Reshaping a minibinder against MntR

MntR is a manganese-responsive transcriptional regulator from Bacillota. The site considered here is a broad, mostly helical surface on which hydrophobic patches lie among charged side chains.

Target sequence: MDKIKESGENYLETILILMEKKGSVRSVDIVEELGYSKSSVSRGVNLLKEKGYIEIDSDGYISFTKDGDQAVKRIYERHRILTDFLISLGVPKSVAEDDACKIEHVISEKTMDIIKGMMSK

Starting binder, 63 residues in four helices: LSPELREIVEYFGAEEIRRMYRRRRRRLRERSEDEQLLEMFADDDPEYAEELRRRIRRARARQ

Here is the predicted structure of the unmutated complex.
């Protein structure tokens, strides 16, 4: 059971954003960003660690594992692929970006693979 | 950041990455904290998932 769901992907996205913005991330930074309870964030972070997506050092700093890097990459690749696909159909850019955001978490991986194949040509 | 993630941030730009993130955050906030945790743990911690289901039912009954 190493696949994560949309809420888990959002935790990974949150860590990426905080790393880009602040340079380093601890659980307290995630609590402040999400506005969730400390206990909820602790459980979510520990699940991601148990699934092998992140590591936490002795000072509490979070980093991505190789699997974590790939998971985050896949999140943003799905968004890019869908946005570009919709633009190729004639959808205005801002509309395509909004629609991609709505679709990307509900669309099947089989459909994404087919779309990716079409866009790679 | 790894080279792969740095490449993605450079490709989209930091502001676009934040915009994509904010869009997802808006959708997720339509669900309660407990509903989001239930999604995360349903397959990994059945006892915690059941506790979350009880909390959600109780909160909905108060509405």
């Amino acid at each position: 059971m190493d696949k994560i769901k949309e809420s888990g992907e959002n935790y990974l996205e949150t860590i990426l954003i905080l790393m880009e913005k602040k340079g380093s991330v601890r659980s307290v930074d995630i609590v402040e960003e999400l506005g969730y309870s400390k206990s909820s964030v602790s459980r979510g972070v520990n699940l991601l660690k148990e699934k092998g997506y992140i590591e936490i050092d002795s000072d509490g700093y979070i980093s991505f594992t190789k699997d974590g890097d790939q998971a985050v990459k896949r999140i943003y690749e799905r968004h890019r692929i869908l946005t570009d696909f919709l633009i190729s159909l004639g959808v205005p850019k801002s509309v395509a970006e909004d629609d991609a955001c709505k679709i990307e978490h509900v669309i099947s991986e089989k459909t994404m693979d087919i779309i990716k194949g079409m866009m790679s040509k | 950041l790894s080279p792969e993630l740095r490449e993605i941030v450079e490709y989209f730009g930091a502001e676009e990455i934040r915009r994509m993130y904010r869009r997802r955050r808006r959708r997720l906030r339509e669900r309660s904290e407990d509903e989001q945790l239930l999604e995360m743990f349903a397959d990994d911690d059945p006892e915690y998932a059941e506790e979350l289901r009880r909390r959600i039912r109780r909160a909905r009954a108060r509405q």

All structures and outcomes below were computed from a structural model, so they are plausible predictions that no experiment has verified.

1. Y21R+Q36E changed the starting binder's helix 2 tyrosine, which lay against target E13, T14, I17 and E33, and a helix 3 glutamine hydrogen-bonded to target Y36. The pair ranked worse. Arginine preserved the tyrosine's hydrogen bond to T14 but lost E13 and E33, while glutamate bonded to target N10 and Y36. Lost ring packing may explain the result, though neither mutation was tested alone.

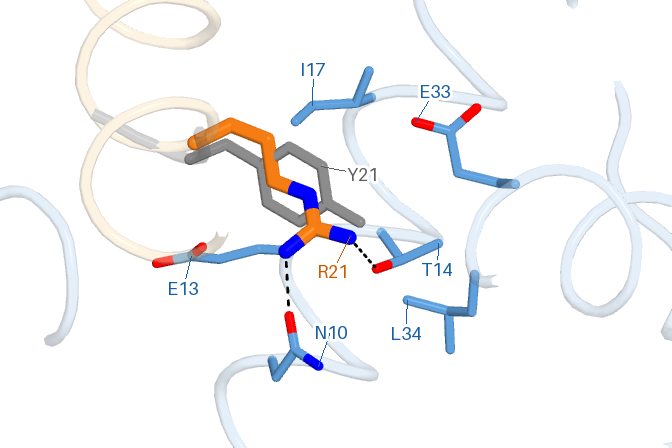
Y21R near target E13, T14, I17 and E33, with the old side chain gray, the new one orange and target residues blue. In every panel, a dashed line is a polar contact in that particular model; the text follows the consensus of the predictions, so the two can differ.

2. L28M replaced a helix 2 leucine resting on target E6 and N10. The modelled interface improved, and this became the working design. Methionine also reached target S7, perhaps because its unbranched chain is longer and more flexible, although that contact need not explain the gain.

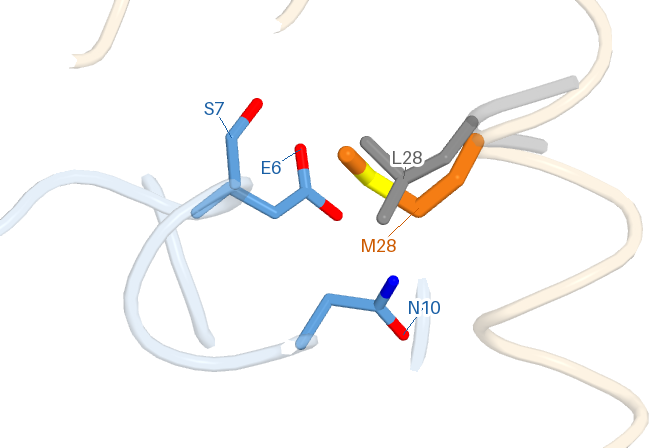
L28M beside target E6, S7 and N10.

3. E4L removed a helix 1 glutamate close to the similarly charged target D69. The ranking hardly moved, and the mutation was set aside. Leucine lay against D69, so relieving this repulsion apparently offered little net benefit.

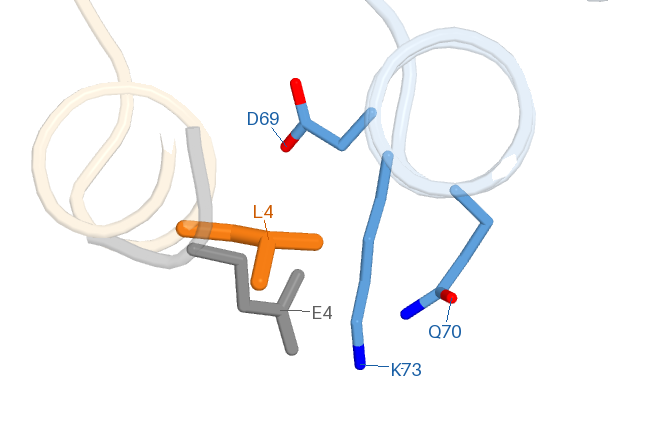
E4L beside target D69, Q70 and K73.

4. Y21D+R31Y altered the tyrosine over target T14 and I17, along with a loop arginine paired with target E6. Together they were predicted to impair binding. Aspartate still touched I17 but sat near the acidic target E13 and E33, and the new tyrosine found no stable partner. Repulsion and the broken salt bridge could both have contributed.

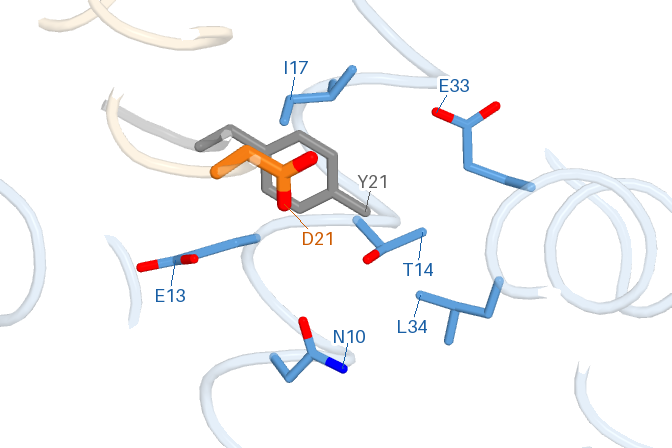
Y21D among target E13, T14, I17 and E33.

5. Y48A trimmed a helix 4 tyrosine leaning on target R43. The design ranked about the same and was not adopted. Alanine scarcely reached R43, but binder L37 now touched it, suggesting that the ring was dispensable.

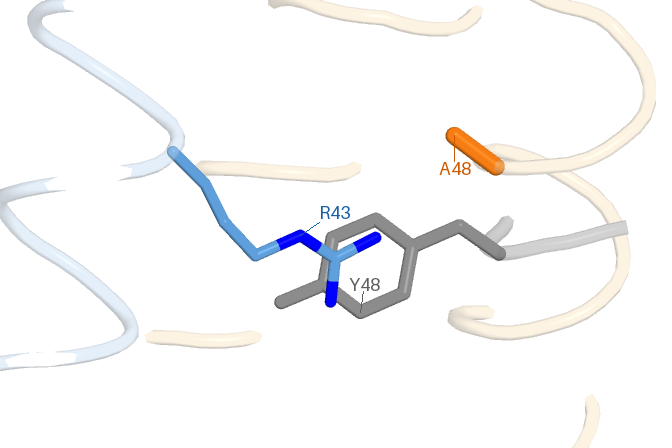
Y48A beside target R43.

6. F12N+E39F replaced a helix 1 phenylalanine against target Y76 and R80, and a helix 3 glutamate that touched target K5 and hydrogen-bonded to the backbone and side chain of target S7. The modelled interface deteriorated sharply. Both new residues made only glancing contact, and binder R24 lost its salt bridge to target E6. Phenylalanine cannot replace those hydrogen bonds, and loosening two separate patches probably compounded the damage.

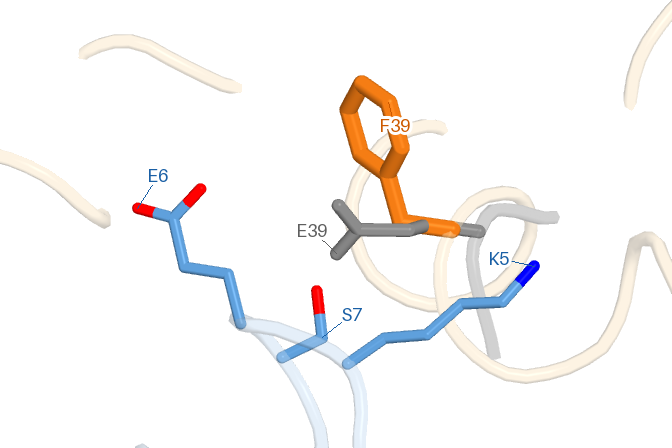
E39F near target K5, E6 and S7.

7. R25L+D43R changed a helix 2 arginine bonded to target Y36 and the L34 backbone, and a loop aspartate paired with target K5. The result ranked worse. Leucine only grazed target N10 and L34, while the new arginine held no lasting contact. A positive charge near K5 may have been unfavorable, but the two effects could not be separated.

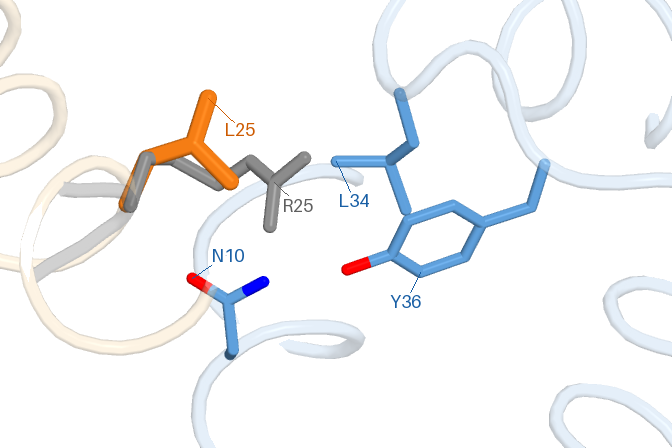
R25L near target N10, L34 and Y36.

8. I17Y enlarged a helix 2 isoleucine nestled against target I17 and Y76. This was predicted to impair binding. Tyrosine kept both neighbors, added target L16 and hydrogen-bonded to the backbone of target I17. These contacts do not explain the decline, although the ring may have been too bulky.

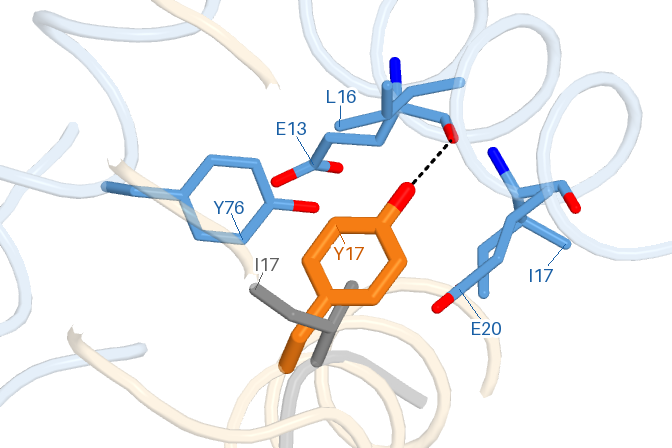
Binder I17Y among target L16, I17 and Y76.

9. L37M exchanged a helix 3 leucine that touched target S40. It ranked better and joined L28M in the working design. Methionine extended to target Y11, while binder M40 gained target L48 and binder F41 gained target G44. A flexible side chain probably let this hydrophobic cluster settle more closely.

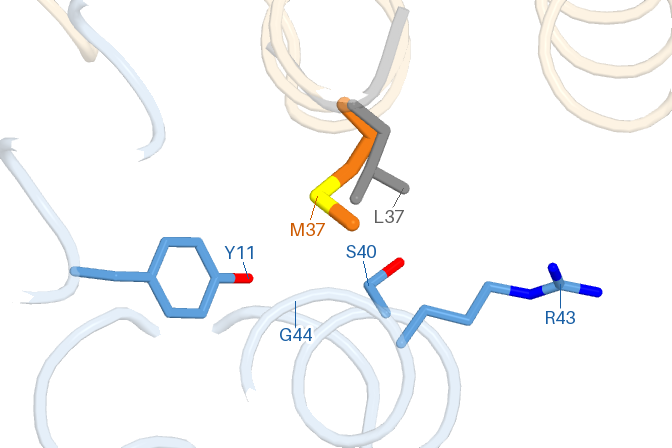
L37M near target Y11, S40, R43 and G44.

10. R27H+Q36N replaced a helix 2 arginine paired with target E6 and shortened the glutamine bonded to target Y36 and, through its backbone, target S7. The pair was predicted to improve binding, and both were carried forward. Histidine gave up the salt bridge and lay against target C101 and K102, while asparagine retained both hydrogen bonds. The new ring packing is a plausible cause, but either mutation could have been responsible.

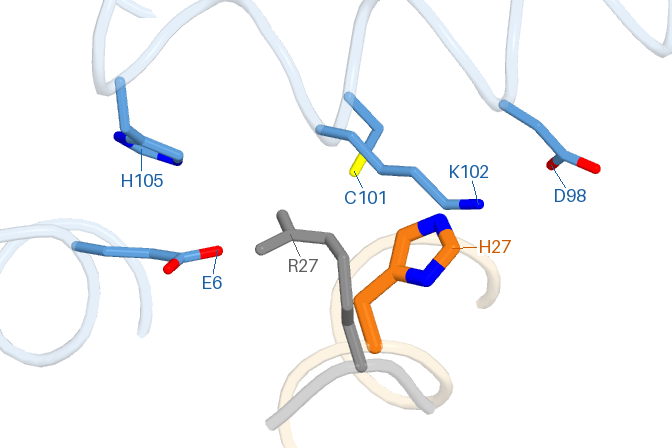
R27H near target E6, C101 and K102.

11. F12L changed only the phenylalanine resting on target Y76 and R80. Predicted binding was essentially unchanged, and phenylalanine stayed. Leucine merely brushed both residues, which hints that the large loss in round 6 owed more to E39F, or to the polar asparagine, than to the missing ring.

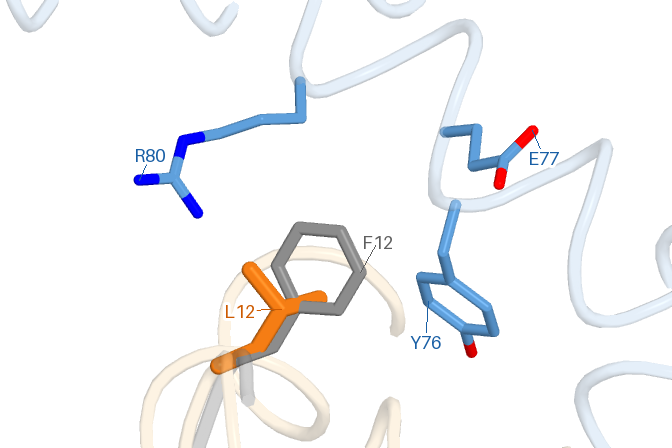
F12L beside target Y76, E77 and R80.

12. F41D put an acid in place of the helix 3 phenylalanine covering target R43, G44 and L47. The modelled interface deteriorated. Aspartate hardly reached R43 or L47 and formed no salt bridge, suggesting that this patch favors nonpolar bulk despite its arginine.

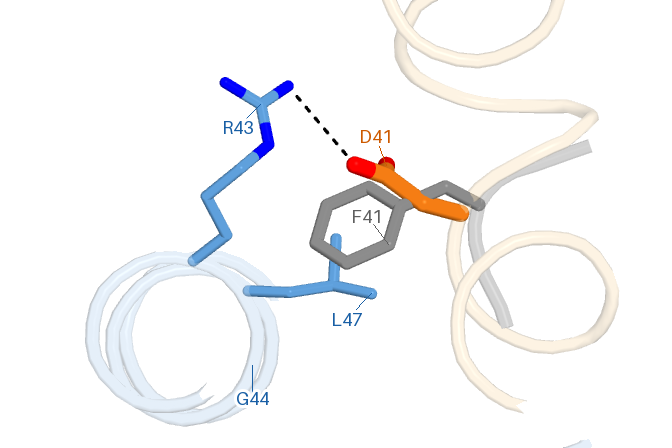
F41D beside target R43, G44 and L47.

13. E16A+E39A removed a helix 2 glutamate near target E97 and the glutamate hydrogen-bonded to the backbone of target E6 and S7. The design ranked worse. Neither alanine kept a stable contact. Losing the hydrogen bonds at binder position 39 probably outweighed any relief from charge repulsion, consistent with round 6, though that position was never changed alone.

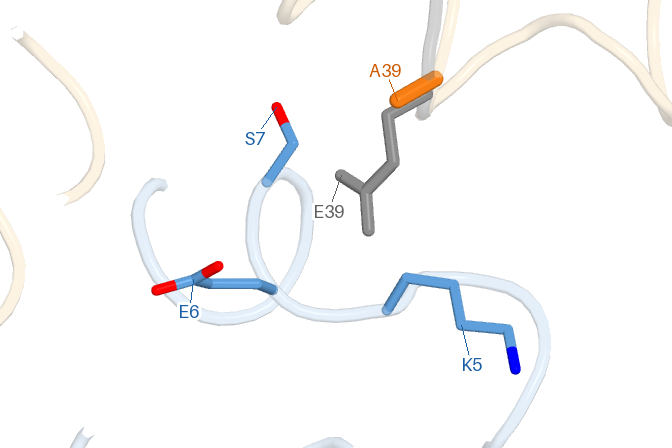
E39A near target K5, E6 and S7.

14. R25E reversed the charge of the arginine that touched target L34 and bonded to its backbone. The ranking stayed about level, so arginine was retained. Glutamate had no persistent partner, implying that the L34 contact mattered little here and might not explain round 7 either.

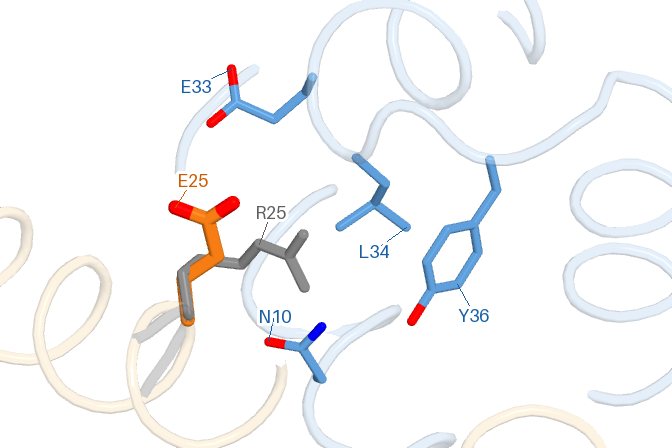
R25E near target N10, E33, L34 and Y36.

15. M28L restored leucine where methionine touched target E6, S7 and N10. The modelled interface was about as good as before, and methionine remained. Leucine lost S7 but kept the other two. The advantage seen in round 2 may have depended on the surrounding sequence, which now included the neighboring binder H27.

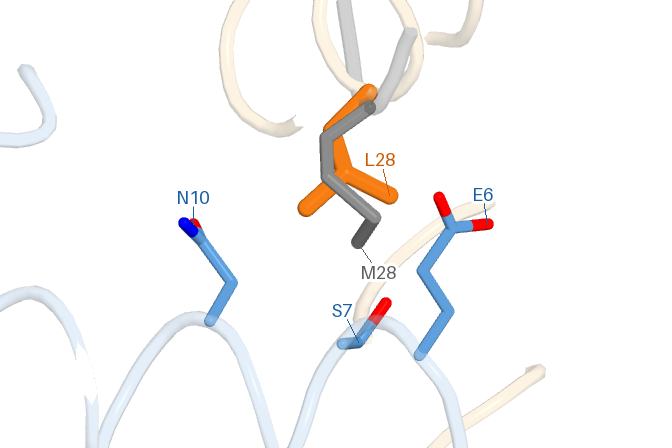
M28L beside target E6, S7 and N10.

16. R26A+D43A removed a helix 2 arginine paired with target D98 and the loop aspartate paired with target K5. Predicted binding changed little, and the working design stood. Neither alanine engaged the target, so both salt bridges seemed dispensable, as is common where water competes for charged groups. The loss in round 7 may therefore have come from the residues introduced there.

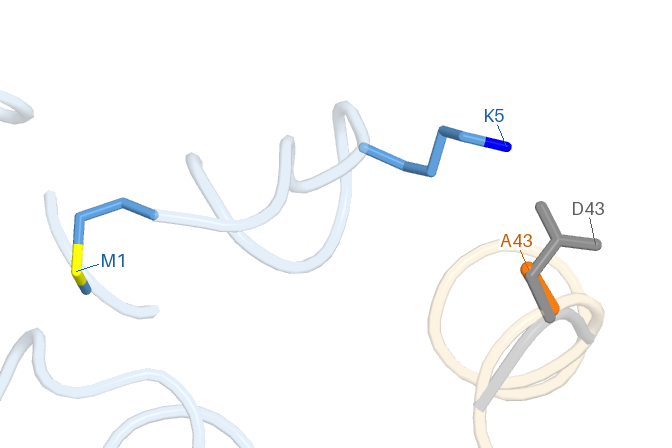
D43A near target M1 and K5.

17. S2Q+V9I changed a loop serine hydrogen-bonded to target D69 and a helix 1 valine just within reach of target L16 and E20. The pair ranked about level and was not kept. Glutamine bonded to the backbone of target F64 and isoleucine settled against L16 and E20, but binder L5 lost target D69 and V72. Gains and losses may have cancelled.

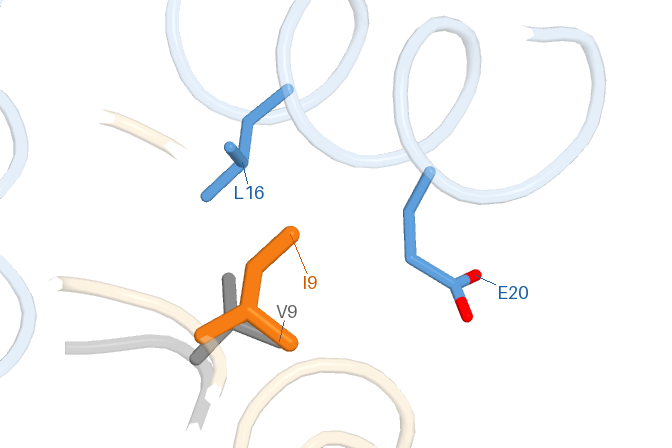
V9I beside target L16 and E20.

The best design carried R27H+L28M+Q36N+L37M. It ranked far better than the start, and its interface was predicted with confidence.

Final sequence: LSPELREIVEYFGAEEIRRMYRRRRRHMRERSEDENMLEMFADDDPEYAEELRRRIRRARARQ

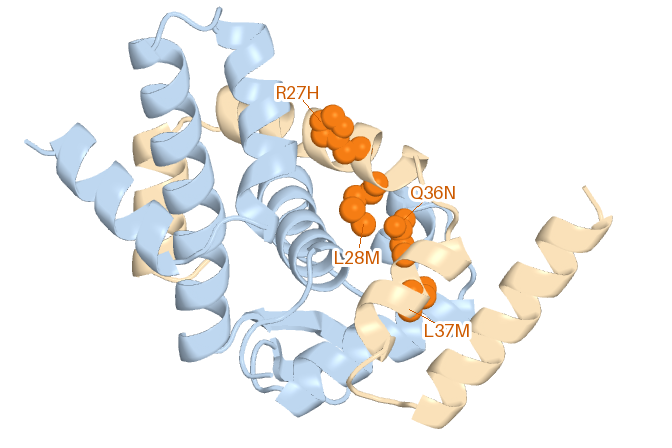
The final complex, with the target pale blue, the binder pale orange and the side chains of R27H, L28M, Q36N and L37M as orange spheres.

The predictions favor an interface carried largely by binder helices 2 and 3. On helix 2, they favor a compact hydrophobic residue at position 17 against target Y76, and tyrosine at 21, combining ring packing with a hydrogen bond to target T14. On helix 3, they favor methionine at 37 reaching target Y11, a large nonpolar residue at 41 over target L47, and probably glutamate at 39 to accept hydrogen bonds around target S7. Binder H27 and N36 were favored as a pair, while methionine at 28 helped early but later proved interchangeable with leucine. Binder R24, among the target's glutamates, and binder M40, near target Y11 and L47, looked central but were never varied.

The modelled results argue against tyrosine at binder position 17 and aspartate at 41. Less directly, because the evidence came from paired mutations, they discourage charged residues at 21 and nonpolar ones at 39. Binder positions 4, 25, 26, 43 and 48 each tolerated a substitution, so a visible contact or salt bridge was not, by itself, evidence of stronger predicted binding.